User: The target is a BON domain-containing protein from Mycoplana dimorpha.

Target sequence: MNADMSPDRGVDHLGLVESVRCALAMSPDIELAGIEVEAQGNDIVLRGTCRSALGAATARRIAEEIAGPEHVHTVIIIARDDDR

Starting antibody Fv, each chain numbered sequentially: VH: QVQLQQSDAELVKPGASVKISCKASGYTYTRDYMHWAKQKPEQGLEWIGYIYLGNGDTKYNEKFKGKATLTADKSSSTAYMQLNSLTSEDSAVYFCKRTFFNHWGQGTTLTVSS VL: DIQMTQSPASLSVSVGETVTITCRASENINRLLAWYQQKQGKSPQLLVYAASYLADGVPSRFSGSGSGTQYSLKINSLQSEDFGSYYCQHIFAFPYTFGGGTRLEIK

Every structure here is a model, and every effect on binding is computed rather than measured.

What does heavy-chain F100Y do in the first trial?

Reply: Predicted affinity rises, and this variant becomes the current lead. The starting antibody cannot be placed reliably on the target, whereas the mutant settles with Y100, in CDR-H3, against target R21 and C22. Tyrosine adds a hydroxyl to the ring, but with no earlier pose to compare, the reason for the gain is unclear.

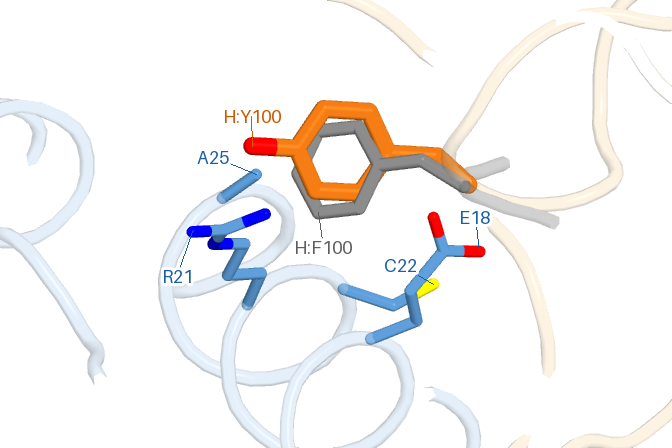
Heavy-chain F100Y is shown with the old side chain gray, the new one orange, and target E18, R21, C22 and A25 blue. The close-ups each come from a single predicted structure, whose polar contacts are dashed; the description keeps to bonds found in a majority of the models.

User: What about light-chain Y96G?

Reply: Predicted affinity falls sharply. In the current lead, this CDR-L3 tyrosine rests against target D12 and hydrogen-bonds to both D12 and the backbone of G15. Glycine has no side chain to do either job and may also loosen the loop, which could explain why no reliable pose remains.

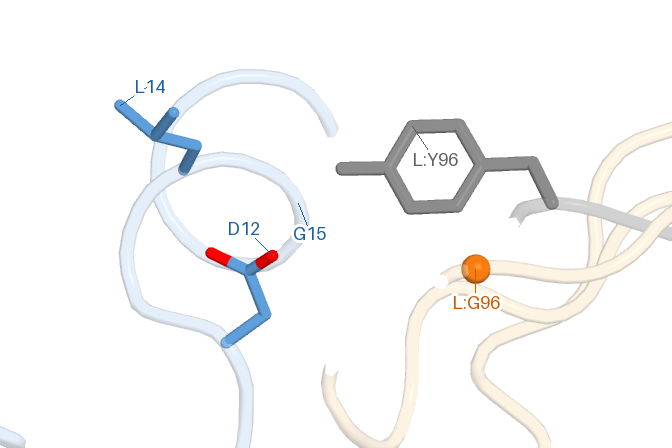
Light-chain Y96G is shown with target D12, L14 and G15.

User: How does light-chain F94H fare in the same loop?

Reply: It is about level by the score, so it is not kept. Like phenylalanine, histidine lies against target D12, and it adds hydrogen bonds to D12 and the G10 backbone. Elsewhere, heavy-chain Y100 trades target R21 for E18 and S19, while heavy-chain F101 loses its packing with E18 and light-chain Y96 its packing with D12. The gains and losses may cancel.

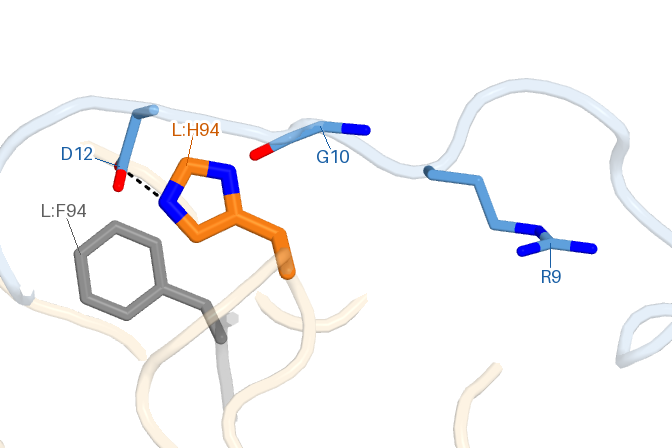
Light-chain F94H appears with target R9, G10 and D12.

User: And light-chain F92Y?

Reply: Predicted affinity is essentially unchanged, and the current lead stands. F92, in CDR-L3, sits against target V11, while the more polar tyrosine only grazes V11 and D12. Light-chain L32 gains contact with target G15, perhaps offsetting light-chain Y96's lost packing with D12 and hydrogen bond to G15.

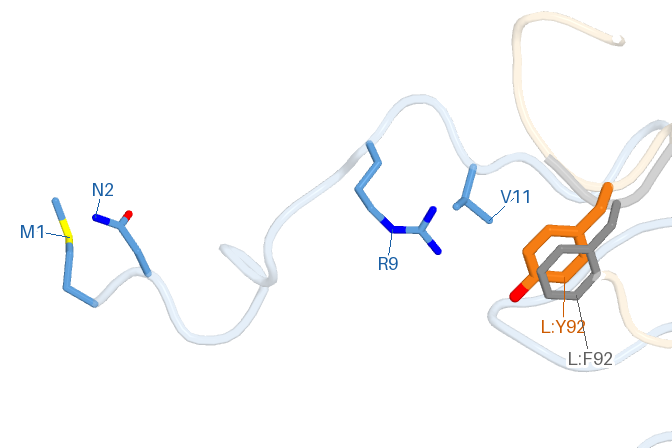
Light-chain F92Y is drawn with target M1, N2, R9 and V11.

User: What happens with light-chain Y49L and A55G together?

Reply: The pair is inferior by the score. Framework residue Y49 covers target C22, A23 and M26, and A55 in CDR-L2 also meets M26. With both shortened, the antibody has no dependable placement. Lost nonpolar packing on this helix is a plausible cause, though the two mutations' effects cannot be separated.

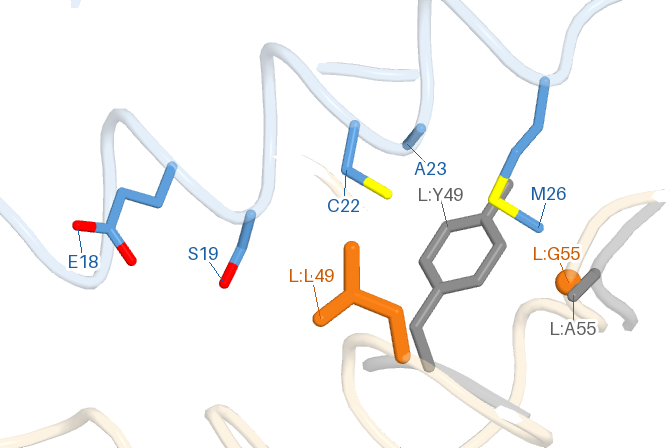
Light-chain Y49L and A55G are shown with target E18, S19, C22, A23 and M26.

User: What does light-chain Y96H give?

Reply: A large fall in predicted affinity. Histidine is aromatic and can form hydrogen bonds, yet the complex is again unresolved. Its shorter side chain probably cannot reproduce tyrosine's reach to target D12 and the G15 backbone, which also fits the glycine result.

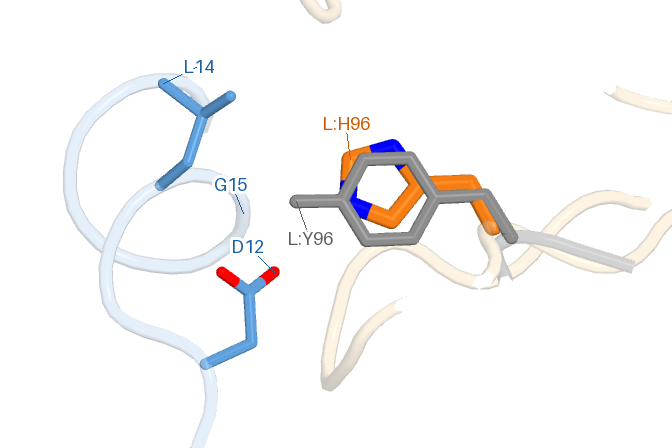
Light-chain Y96H is laid onto the earlier design's pose beside target D12, L14 and G15.

User: How about light-chain L32F?

Reply: This mutation is far inferior by the score. L32, in CDR-L1, makes a hydrophobic contact with target L16, and the mutant finds no convincing pose. Phenylalanine is also hydrophobic, so the likely difficulty is fitting a larger, rigid ring into the space.

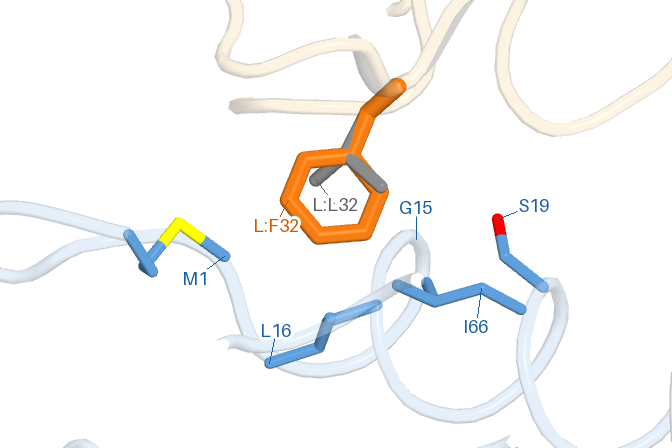
Light-chain L32F is overlaid on the earlier design's pose with target M1, G15, L16, S19 and I66.

User: What comes of combining heavy-chain Y100F with light-chain F94R?

Reply: Predicted affinity rises, and the current lead now takes both mutations. Light-chain R94 keeps the packing against target D12 and adds a salt bridge to its carboxylate. The restored heavy-chain F100 lies on target G15 and E18, where tyrosine met R21 and C22, and light-chain Y96 loses its hydrogen bond to G15. The new charge pair is an appealing explanation, but this trial cannot credit either mutation alone.

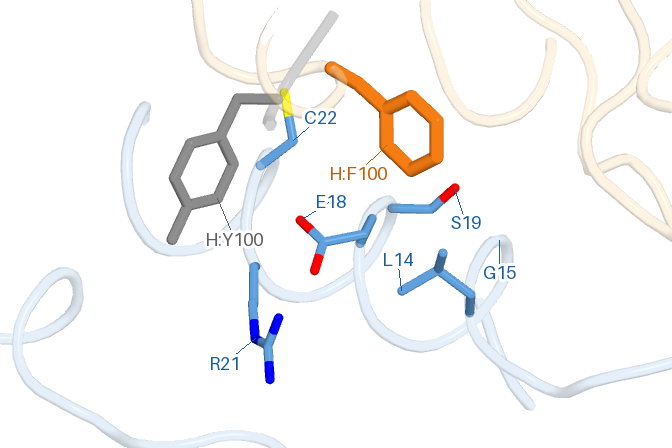
Heavy-chain Y100F is shown with target L14, G15, E18, S19, R21 and C22.

User: What is the effect of heavy-chain F101Y?

Reply: Predicted affinity falls. In CDR-H3, F101 presses against target E18 and C22, whereas tyrosine contacts A25 instead. The added hydroxyl may be hard to accommodate, displacing the ring along the target helix.

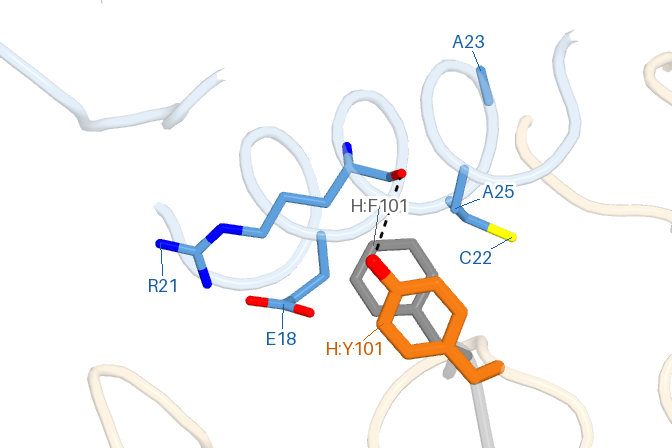
Heavy-chain F101Y appears with target E18, R21, C22, A23 and A25.

User: And heavy-chain H35P with light-chain L32F?

Reply: By the score, the combination is far inferior. Heavy-chain H35, in CDR-H1, only brushes target L14, while light-chain L32 now nestles against G15 and L16. The double mutant cannot be positioned with confidence. Proline might distort the backbone, but L32F was already very costly alone, so H35P's share is unknown.

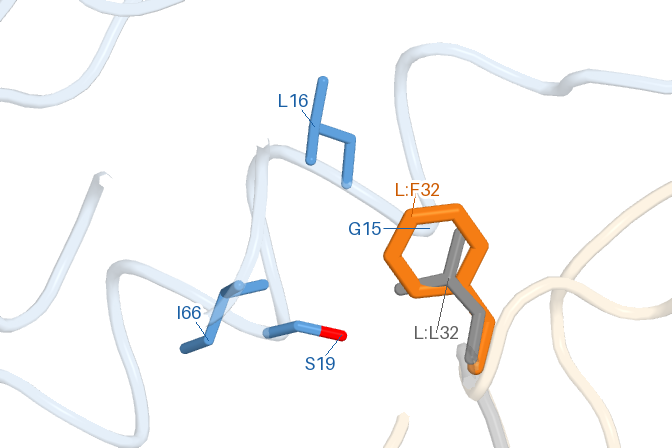
Light-chain L32F is drawn with target G15, L16, S19 and I66.

User: How does light-chain F92Q compare?

Reply: It is inferior by the score. F92 makes only glancing contact with target V11 and D12 in the current lead, and glutamine holds no consistent contact. So small a loss hardly explains the result, though an aromatic ring may help shape CDR-L3, as tyrosine was tolerated earlier.

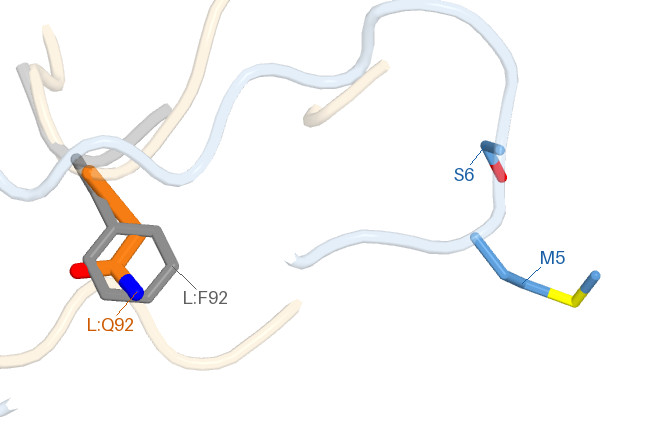
Light-chain F92Q is shown with target M5 and S6.

User: What does light-chain L32N do?

Reply: Predicted affinity falls. Asparagine still reaches target L16 but gives up leucine's contact with G15. It is close to leucine in size, so its polar amide is probably a poorer match for this nonpolar patch. Heavy-chain D32 also comes near target E18, where the two negative charges may repel.

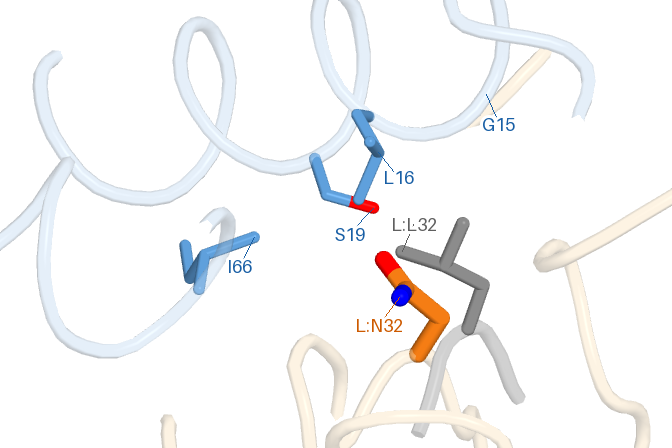
Light-chain L32N appears with target G15, L16, S19 and I66.

User: What about light-chain L32D plus Y49Q?

Reply: Predicted affinity falls steeply. The original residues cover target G15 and L16, and C22, A23 and M26, respectively, and the mutant has no trustworthy pose. Burying a carboxylate and an amide against these largely nonpolar surfaces would probably be costly, but neither mutation is isolated here.

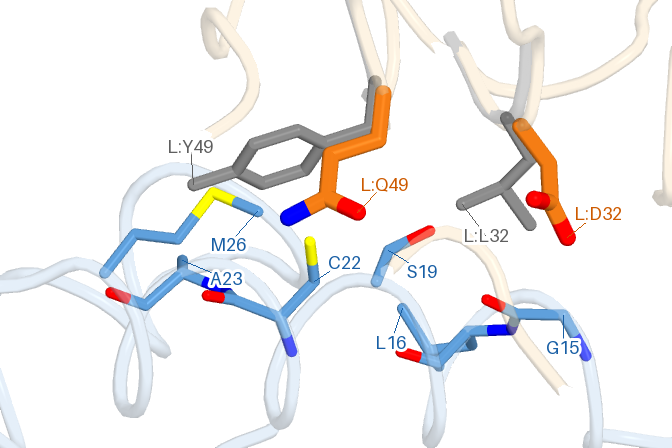
Light-chain L32D and Y49Q are laid onto the earlier design's pose with target G15, L16, S19, C22, A23 and M26.

User: How does light-chain R94L turn out?

Reply: It is far inferior by the score. Leucine still touches target D12 but cannot form arginine's salt bridge. Heavy-chain F100 also loses target G15, while heavy-chain R31 gains contact with E36. This single mutation suggests that pairing with D12's charge matters much more than simply covering it.

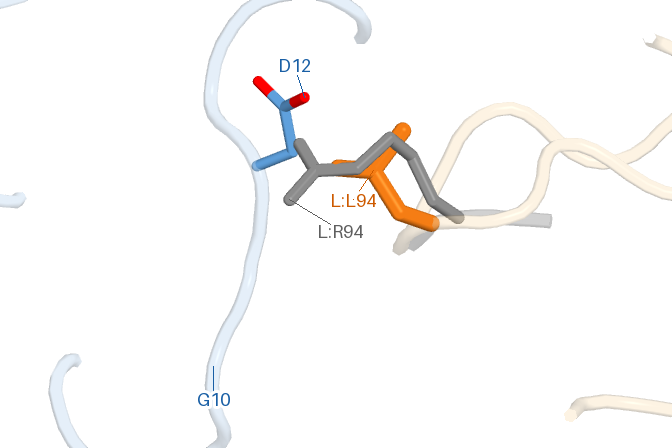
Light-chain R94L is shown with target G10 and D12.

User: And heavy-chain F100S?

Reply: Predicted affinity falls a long way. The phenylalanine ring lies over target G15 and E18, and with serine no clear binding mode emerges. Glycine leaves an open patch on a helix, which a broad ring can cover and a small polar side chain probably cannot.

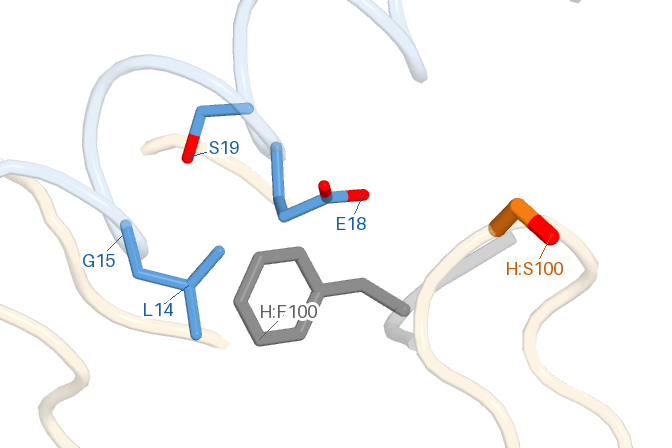
Heavy-chain F100S is overlaid on the earlier design's pose with target L14, G15, E18 and S19.

User: What happens with heavy-chain F101E?

Reply: The variant is far inferior by the score. Phenylalanine's packing against target E18 and C22 disappears, glutamate makes no lasting contact, and neighboring heavy-chain F100 loses target G15. Besides removing the ring, the mutation introduces a negative charge that E18 may repel.

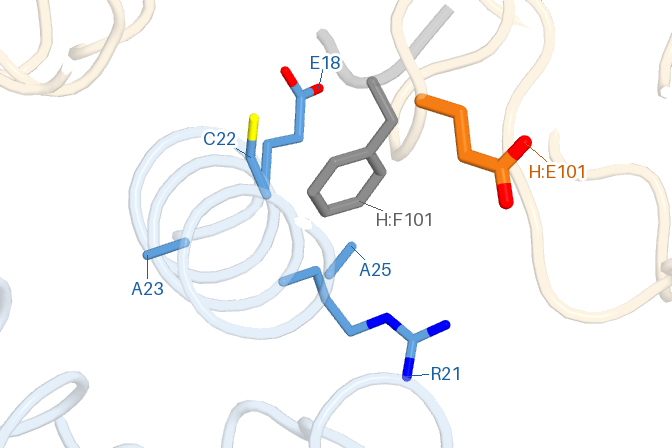
Heavy-chain F101E is drawn with target E18, R21, C22, A23 and A25.

User: What does light-chain Y53W do?

Reply: Predicted affinity rises sharply, making this the current lead. In CDR-L2, Y53 hydrogen-bonds to target E65 and touches I66. Tryptophan gives up that bond but lies against A23, I62, E65 and I66. Its larger ring system spans two helical segments, and the extra hydrophobic contact likely outweighs the lost bond.

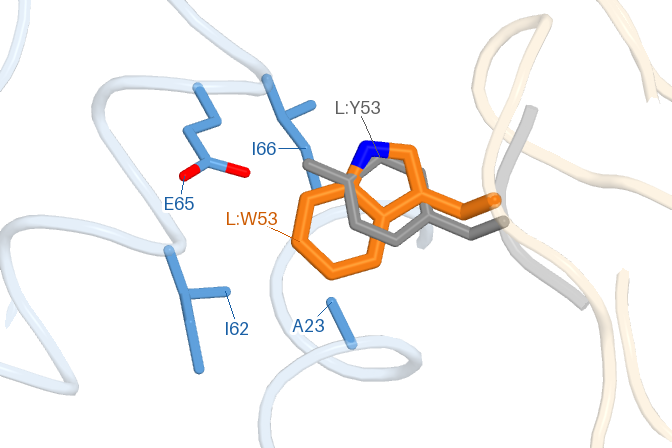
Light-chain Y53W is shown with target A23, I62, E65 and I66.

User: How about light-chain L32K?

Reply: There is a large fall in predicted affinity, so leucine stays. Its fit against target G15 and L16 gives way to an uncertain pose. Lysine is longer and charged, and together with the other substitutions here, it suggests a site selective for both size and nonpolar character.

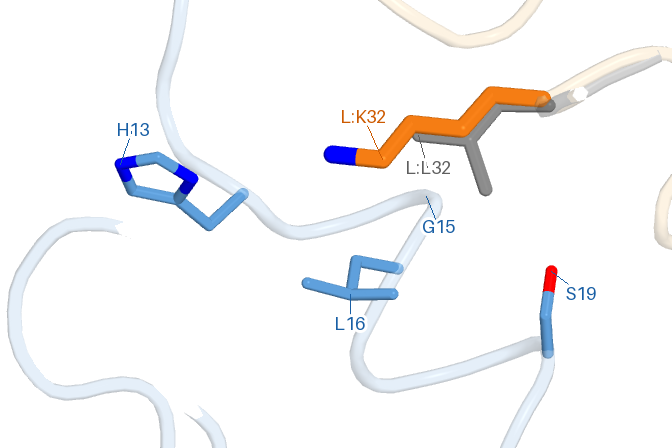
Light-chain L32K is laid onto the earlier design's pose with target H13, G15, L16 and S19.

User: Which design is best overall?

Reply: The one carrying light-chain Y53W and F94R, with heavy-chain position 100 back at its original phenylalanine. It is far superior to the start by the score, and its interface is predicted with confidence.

Final design: VH: QVQLQQSDAELVKPGASVKISCKASGYTYTRDYMHWAKQKPEQGLEWIGYIYLGNGDTKYNEKFKGKATLTADKSSSTAYMQLNSLTSEDSAVYFCKRTFFNHWGQGTTLTVSS VL: DIQMTQSPASLSVSVGETVTITCRASENINRLLAWYQQKQGKSPQLLVYAASWLADGVPSRFSGSGSGTQYSLKINSLQSEDFGSYYCQHIFARPYTFGGGTRLEIK

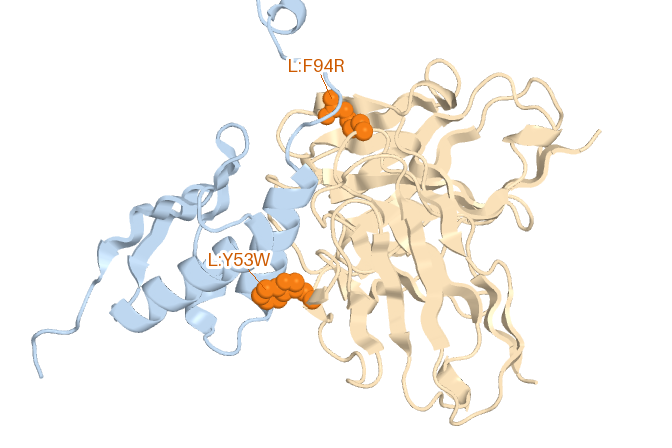
The whole final complex shows the target in pale blue, the binder in pale orange, and the side chains that differ from the start as orange spheres.

User: What does this target want from a binder?

Reply: The predictions favor hydrophobic and aromatic cover for its helices, with polar partners for the loop around D12. On the helices, heavy-chain F100 covers target L14, G15 and E18, and heavy-chain F101 covers E18, S19 and C22. Position 100 accepts phenylalanine or tyrosine, while 101 prefers phenylalanine. Light-chain L32 supplies a compact nonpolar side chain for target G15 and L16, light-chain Y49 a ring for C22, A23 and M26, and light-chain W53 a broad aromatic surface for A23, I62, E65 and I66.

At the loop, the models favor a positive charge at light-chain 94 and tyrosine at light-chain 96, giving target D12 a salt bridge and a hydrogen bond, plus an aromatic residue at light-chain 92 beside target V11.

They disfavor bulky, polar or charged replacements for light-chain L32, shorter side chains at light-chain 96, leucine in place of light-chain R94, and loss of either CDR-H3 ring, including an acidic replacement near target E18. Replacing light-chain Y49 also looks unfavorable, though that evidence comes only from paired mutations.